# Shaping a minibinder against a Uma2 family endonuclease

The target is a Uma2 family endonuclease from a Thermomicrobiales bacterium, possibly one domain of the full protein. The site comprises its N-terminal strand, the helix and loop that follow, and a nearby strand with an exposed edge.

Target sequence: MVTTRSITAAELFQLGPDAPYVLIEGELVEVMSPQGRLHGKVLSRLNSILDTEIVEPGTGELLVGDVGFVLTRNPDTVLAPDLAFVRAERLANAGDGYLELAPDLAIEVVSPGNTLADIARKVELYLVHGSSEVWVVRPRERTIVVHHADTGKTVFRDDETLSSPLFPGKSLALRSVFRPR

Starting binder, 93 residues: MEEIELDEGDLEKAEIIPLGEWGGRRRFRVKLKERDEKAPVKAYFVESEDELLAIIAIKDPEDPRKYRAKAIVLKGEEAKEVLEIIDKVAEEQ

The two are predicted to dock like this:
Amino acid sequence: MVTTRSITAAELFQLGPDAPYVLIEGELVEVMSPQGRLHGKVLSRLNSILDTEIVEPGTGELLVGDVGFVLTRNPDTVLAPDLAFVRAERLANAGDGYLELAPDLAIEVVSPGNTLADIARKVELYLVHGSSEVWVVRPRERTIVVHHADTGKTVFRDDETLSSPLFPGKSLALRSVFRPR
Amino acid sequence: MEEIELDEGDLEKAEIIPLGEWGGRRRFRVKLKERDEKAPVKAYFVESEDELLAIIAIKDPEDPRKYRAKAIVLKGEEAKEVLEIIDKVAEEQ
């Protein structure tokens, strides 16, 4: 029996890592390029600070390593943010594959290969489909732009601290993320 | 998305690139050398028990990173026949 239909998130998962695509409203989009040193350094520091200083144990999971999030169905959208946070209560029945939800926080670390349109599209997709915040991290400018689902955006520069309702009582010093060494 | 059909003749002329196993399923990239250059086609096959999943992706003419994709599920004898062609062509390369 032969059936033809739009590709699904499950079918993308079956292609595995040798087919470096995400899925945006049923279209495969190639996303894999080796990242530069600055991108890697900033992501590593941001992950370390969030994991050890900001995220309280047991409140959720911080996810790195291109974890797929299924944002829409029929047609399917799957995005893989550089870093994501998901509150623990939303993971009660999660398996080991893609997560069928928008993360509470999606973090995108901008590289020279990204266009403004690409980033804006991702931010819109995350927020429209349920993320509370999206952080756009620009290593060269040493900024983090926090997009909120309900209040717009706030720009933080490297001499400032960032706080978020997602992490009550905690703050992130941008100098720690962007320090030269 | 317009219908694109892959027949046995197309597979016999293709370059078959085994991608190894993922989740216990063999996977193949099929490169079609004589297809329409305006809308290059990529094909992936994934084996699962008595089924063969074919993912046919057509490049967007306006964005070279985007592909419009369709899934085709072959079952039973059709899946077996197509997989035998894939294996034979891969061995000959």

All structures and binding effects described here are computed, and none has been measured. Each round edits the parent sequence, meaning the best design so far.

## The sixth strand and its leading loop

Round 1 tries A71->L. The binder's A71 rests against target R5 and shares a backbone hydrogen bond with it. The edit is predicted to impair binding. No reliable bound arrangement emerges, perhaps because leucine is too bulky for the closely paired strands.

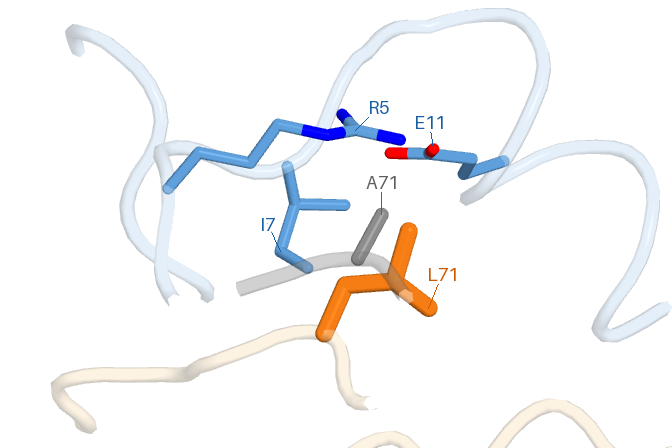
A71->L beside target R5, I7 and E11, with the old side chain gray, the new one orange and target residues blue. Each close-up shows one of several predicted models, with close polar atoms joined by dashes; a bond that most other predictions lack is treated as absent in the text.

Round 2 combines R65->E and Y67->R. R65 pairs with the backbone of target E30 and forms a salt bridge with target D118. Y67 lies against target Y21 and E30 and pairs with target L28. Together, the edits are predicted to impair binding, and the binder's placement becomes uncertain. Glutamate may repel target D118, while arginine may replace the aromatic ring poorly.

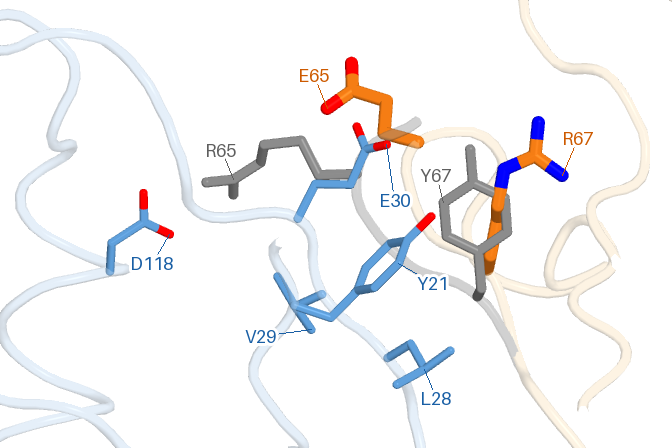
R65->E and Y67->R overlaid on the parent's pose, near target Y21, L28, E30 and D118.

Round 3 makes A71->M, again replacing the alanine against target R5. Methionine is also predicted to impair binding, with no convincing complex. Since it is more flexible than leucine, size looks like the shared problem.

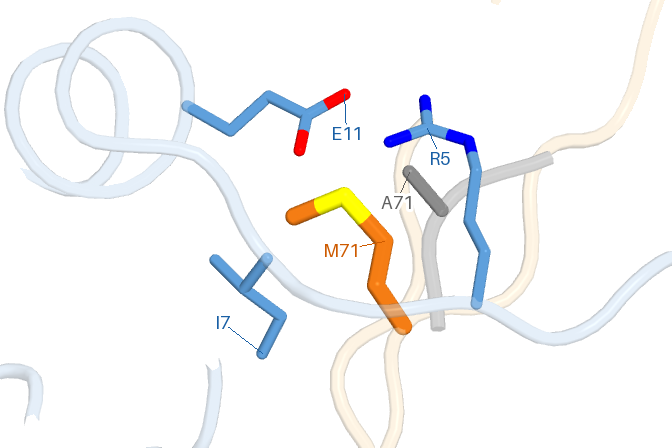
A71->M near target R5, I7 and E11.

Round 4 pairs A69->S with K70->R. A69 sits against target I7 and L28, while K70 grazes target T4, R5 and S6. The pair is predicted to improve binding and enters the parent sequence. S69 keeps alanine's contacts and adds hydrogen bonds to target E27 and the backbone of target L28, while R70 settles against target R5. A small hydroxyl plausibly suits this strand edge, though either edit could be responsible.

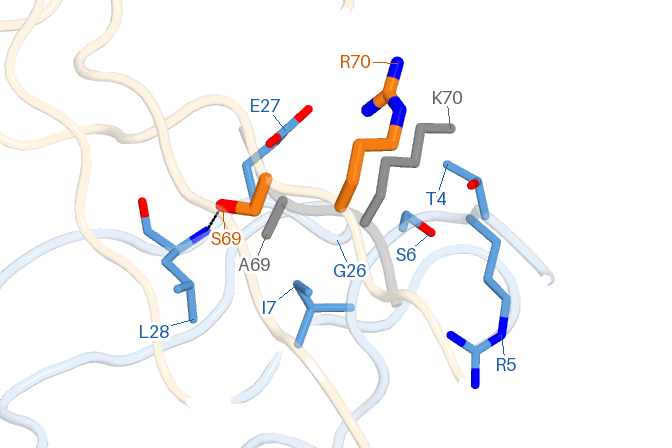
A69->S and K70->R among target R5, I7, E27 and L28.

## Around the target's helix

Round 5 tries W22->T and R27->Y. W22 covers target F13, Q14, G16 and P17, hydrogen bonding to the F13 backbone. R27 bonds to the backbone of target L15 and pairs with the charge of target D18. This combination is predicted to impair binding. The complex is poorly defined, possibly because a broad ring and a positive charge disappear together.

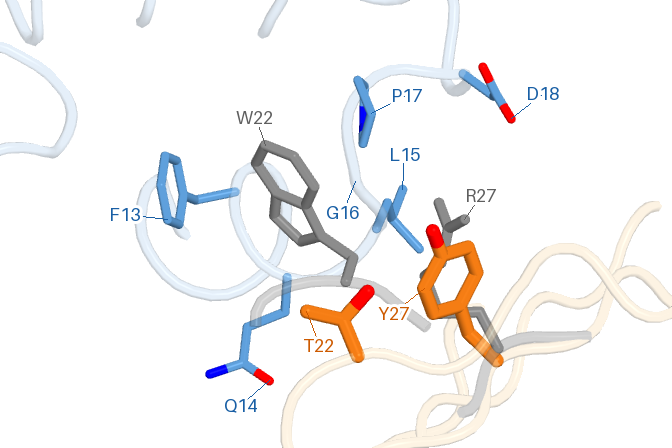
W22->T and R27->Y along target residues F13 through D18.

Round 6 joins L53->S, at a leucine resting on target E11, with A71->M, opposite target R5. These edits are predicted to impair binding severely, leaving no dependable placement. Methionine was already unfavorable in the earlier parent, and losing leucine's packing may compound the problem.

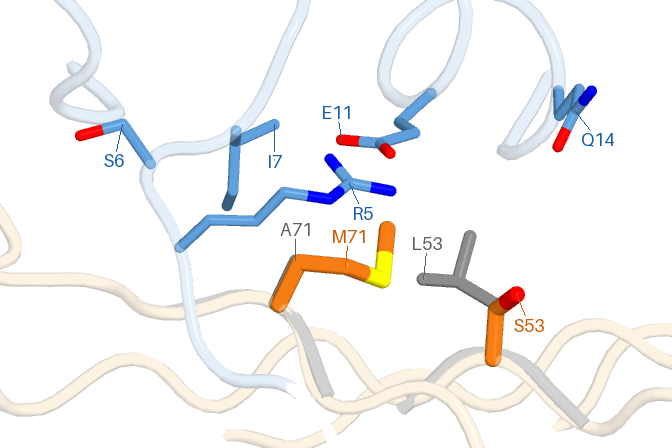
L53->S and A71->M near target R5, I7, E11 and Q14.

Round 7 makes W22->F alone, changing the ring over target F13, Q14, G16 and P17. Predicted binding is essentially unchanged, so the edit is set aside. Phenylalanine covers the same residues without the hydrogen bond, suggesting that bond is dispensable.

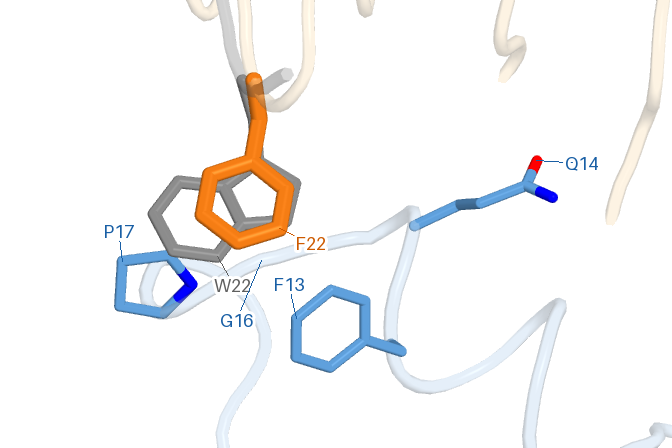
W22->F against target F13, Q14, G16 and P17.

## The target's N-terminus and the interface rim

Round 8 introduces I72->D, where isoleucine only brushes target V2, T3 and T4. The edit is predicted to improve binding and is kept. D72 contacts target T3, binder I4 gains backbone hydrogen bonds to that same threonine, and binder E3 meets target V2. A smaller, polar residue may let the target's N-terminus settle beside the binder's first strand.

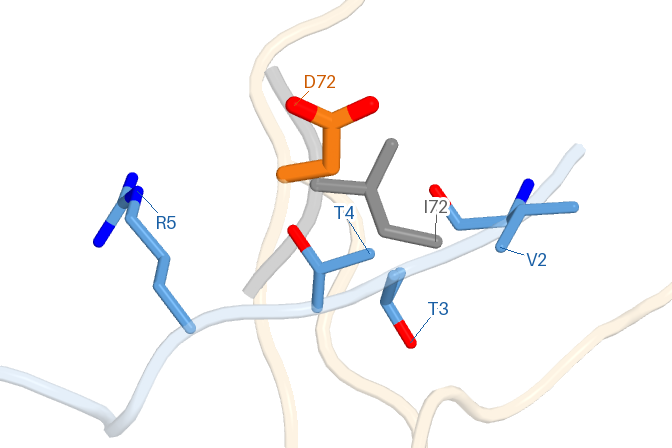
I72->D beside target V2, T3, T4 and R5.

Round 9 combines E8->L, at a position without stable target contact, and W22->F, over the end of the target's helix. The combination is predicted to improve binding, and both edits carry forward. L8 grazes target M1, F22 covers target F13, G16 and P17, and binder K42 loses its salt bridge to target E30. Round 7 hints that leucine supplies the benefit, but the parent has changed since, and these contacts explain little.

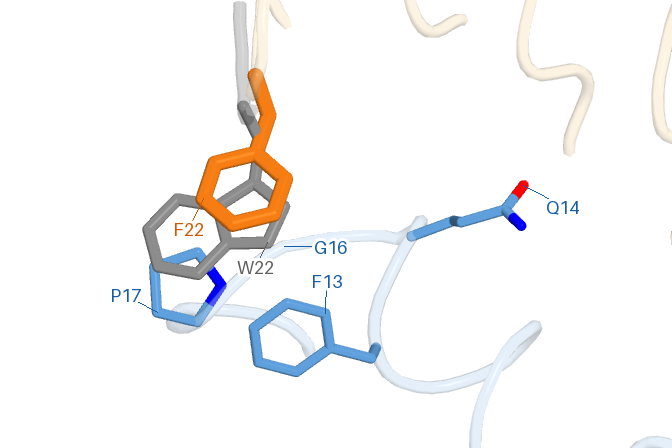
W22->F with target F13, Q14, G16 and P17.

Round 10 tests E78->A, at a glutamate just within reach of target M1. Binding is predicted to stay about level, and the parent sequence stands. Alanine makes no lasting contact, so the original touch probably matters little.

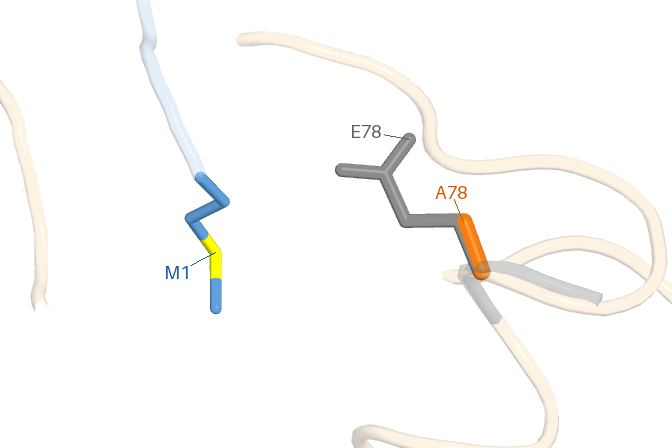
E78->A near target M1.

Round 11 tries R68->V, at an arginine that now only skims target E27. No real change in binding is predicted, and R68 stays. Valine skims the same residue, suggesting a peripheral position. Binder K42 regains bonds to target Y21 and E30 without evident benefit.

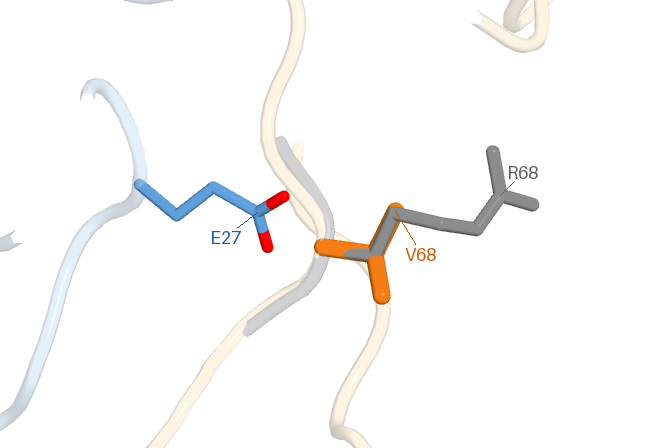
R68->V beside target E27.

## The central face of the sheet

Round 12 makes F45->K and I55->E. F45 lies against target M1, and I55 against target I7 and L15. The pair is predicted to impair binding greatly, and no trustworthy complex forms. Burying charges against these nonpolar side chains probably costs too much lost hydration.

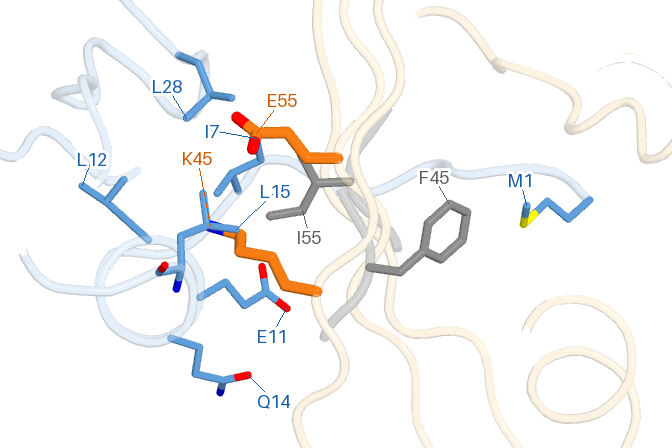
F45->K and I55->E overlaid on the parent's pose, near target M1, I7, L15 and L28.

Round 13 couples R27->K with Y44->L. R27 holds target D18 and the backbone of target L15. Y44 presses on target L15 and Y21 and hydrogen bonds to the latter. These edits are predicted to impair binding sharply. Lysine preserves arginine's interactions, but L44 reaches only target L15, and binder Y67 also loses target Y21. That loss of contact with Y21 is the likelier cause, although neither edit is tested alone.

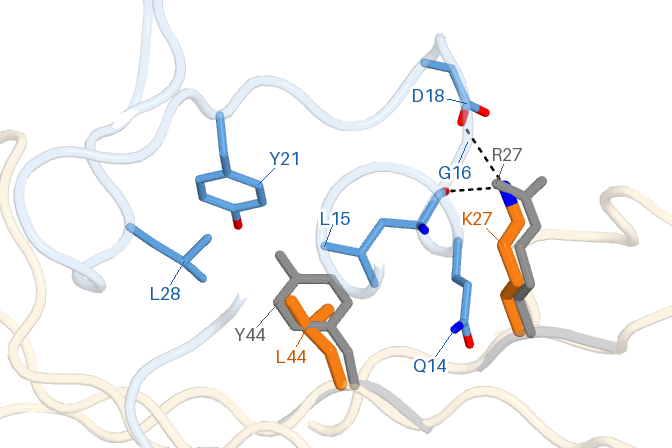
R27->K and Y44->L around target L15, D18 and Y21.

## The binder's first strand and the wider sheet

Round 14 tries M1->R and D72->S. The binder's M1 touches target R5, and its D72 touches target T3. Predicted binding holds steady, and neither edit is adopted. R1 forms a salt bridge with target E27 and hydrogen bonds to target S6 and the target's E25 backbone, perhaps too exposed to water to add much. S72 keeps the T3 contact, so a negative charge may be unnecessary there.

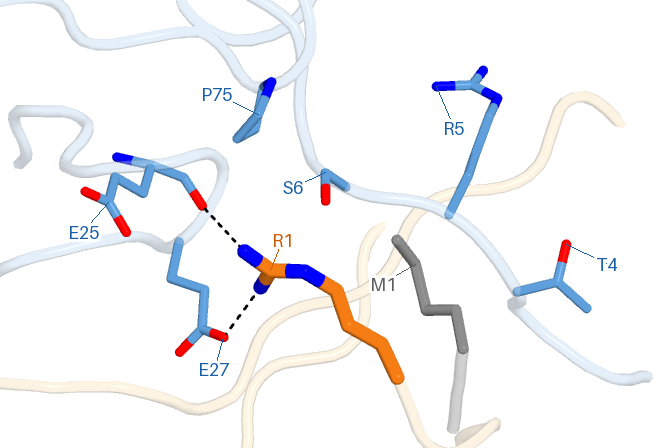
M1->R near target R5, S6, E25 and E27.

Round 15 brings E5->K, at a residue lying on target V2, and I16->V, at one without persistent target contact. Together they are predicted to improve binding, and both join the parent sequence. K5 still lies on target V2, V16 remains out of contact, and binder F22 regains target Q14. The contacts offer no clear explanation.

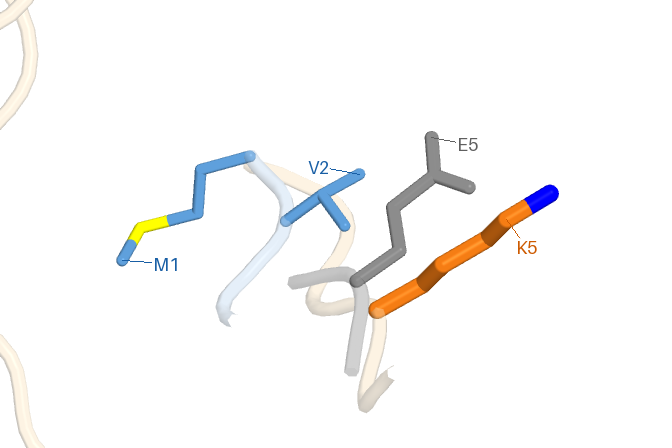
E5->K beside target M1 and V2.

Round 16 restores two starting residues through K5->E and S69->A. K5 touches target V2, while S69 touches target L28 and hydrogen bonds to its backbone. The reversal is predicted to impair binding. Both positions keep their packing, but the serine's hydrogen bond disappears, as does a salt bridge from binder R70 to target E27. This fits a useful role for the hydroxyl, though position 5 may contribute too.

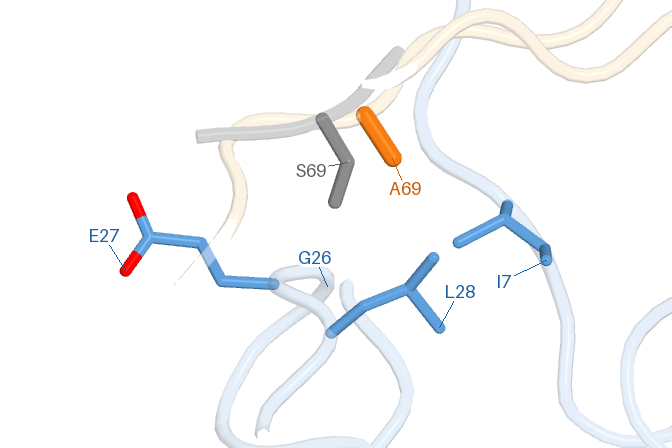
S69->A among target I7, G26, E27 and L28.

Round 17 applies R27->Q and Y44->F to the arginine engaging target L15 and D18 and the tyrosine engaging target L15 and Y21. The pair is predicted to impair binding. Q27 touches target L15 and bonds to the backbone of target Q14, but has no salt bridge. F44 stays against target Y21, losing its hydrogen bond and its L15 contact. Keeping a ring there may explain why the setback is smaller than in round 13.

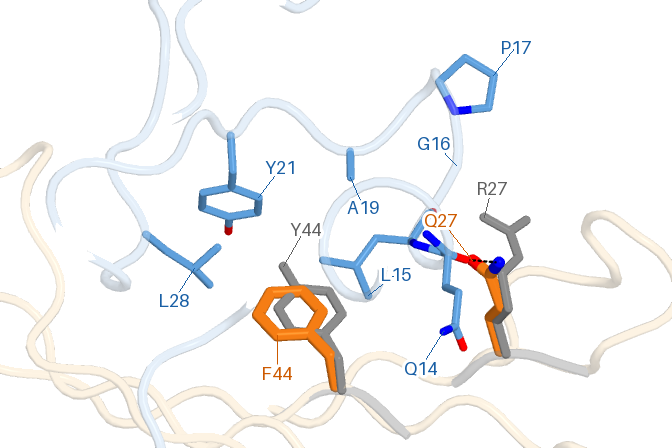
R27->Q and Y44->F near target Q14, L15 and Y21.

Round 18 combines K5->Y, over target V2, with R29->K, at an arginine lightly touching target D18. Binding is predicted to be much the same, so the parent sequence is retained. Y5 spans target M1 and V2, while K29 has no stable contact. Both effects may be small, or they may cancel.

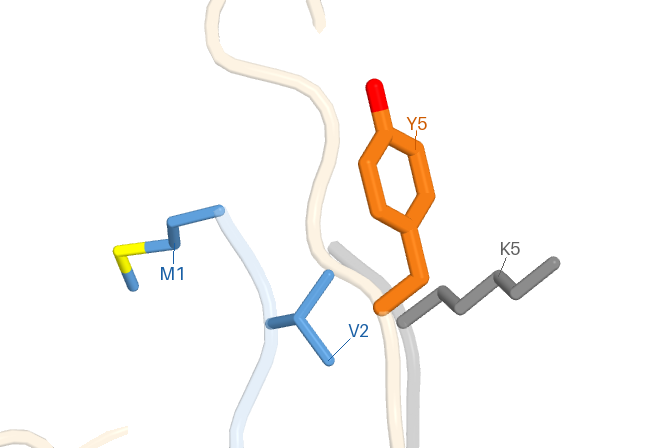
K5->Y against target M1 and V2.

## The whole interface

The best design comes from round 15 and carries E5->K, E8->L, I16->V, W22->F, A69->S, K70->R and I72->D. Collectively, these edits are predicted to improve binding greatly over the start, with a confidently modelled interface.

Final binder: MEEIKLDLGDLEKAEVIPLGEFGGRRRFRVKLKERDEKAPVKAYFVESEDELLAIIAIKDPEDPRKYRSRADVLKGEEAKEVLEIIDKVAEEQ

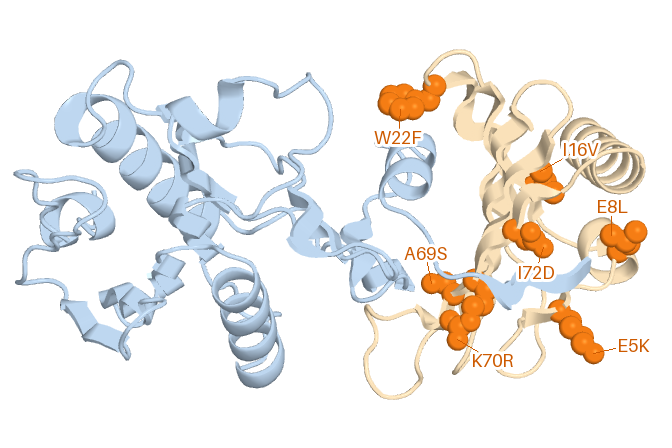
The final complex, with the target pale blue, the binder pale orange and side chains that differ from the start as orange spheres.

The predictions favor a binder that pairs backbones with the target: binder I4, L6 and A71 with target T3, M1 and R5, and binder R65 and Y67 with target E30 and L28. Along the sixth strand, they favor alanine at 71, serine at 69 together with arginine at 70, and a small polar residue at 72.

Across the binder's sheet, they favor nonpolar residues at 45, 53 and 55, tyrosine at 44 against target Y21, and an aromatic ring at 22. Positive charges at binder positions 27 and 65 complement target D18 and D118. Many of these preferences rest on paired edits, so individual contributions remain uncertain.

Binder positions 68 and 78 appear tolerant. The predictions argue against adding bulk at 71, placing charges on the nonpolar face, and removing the rings that meet target Y21.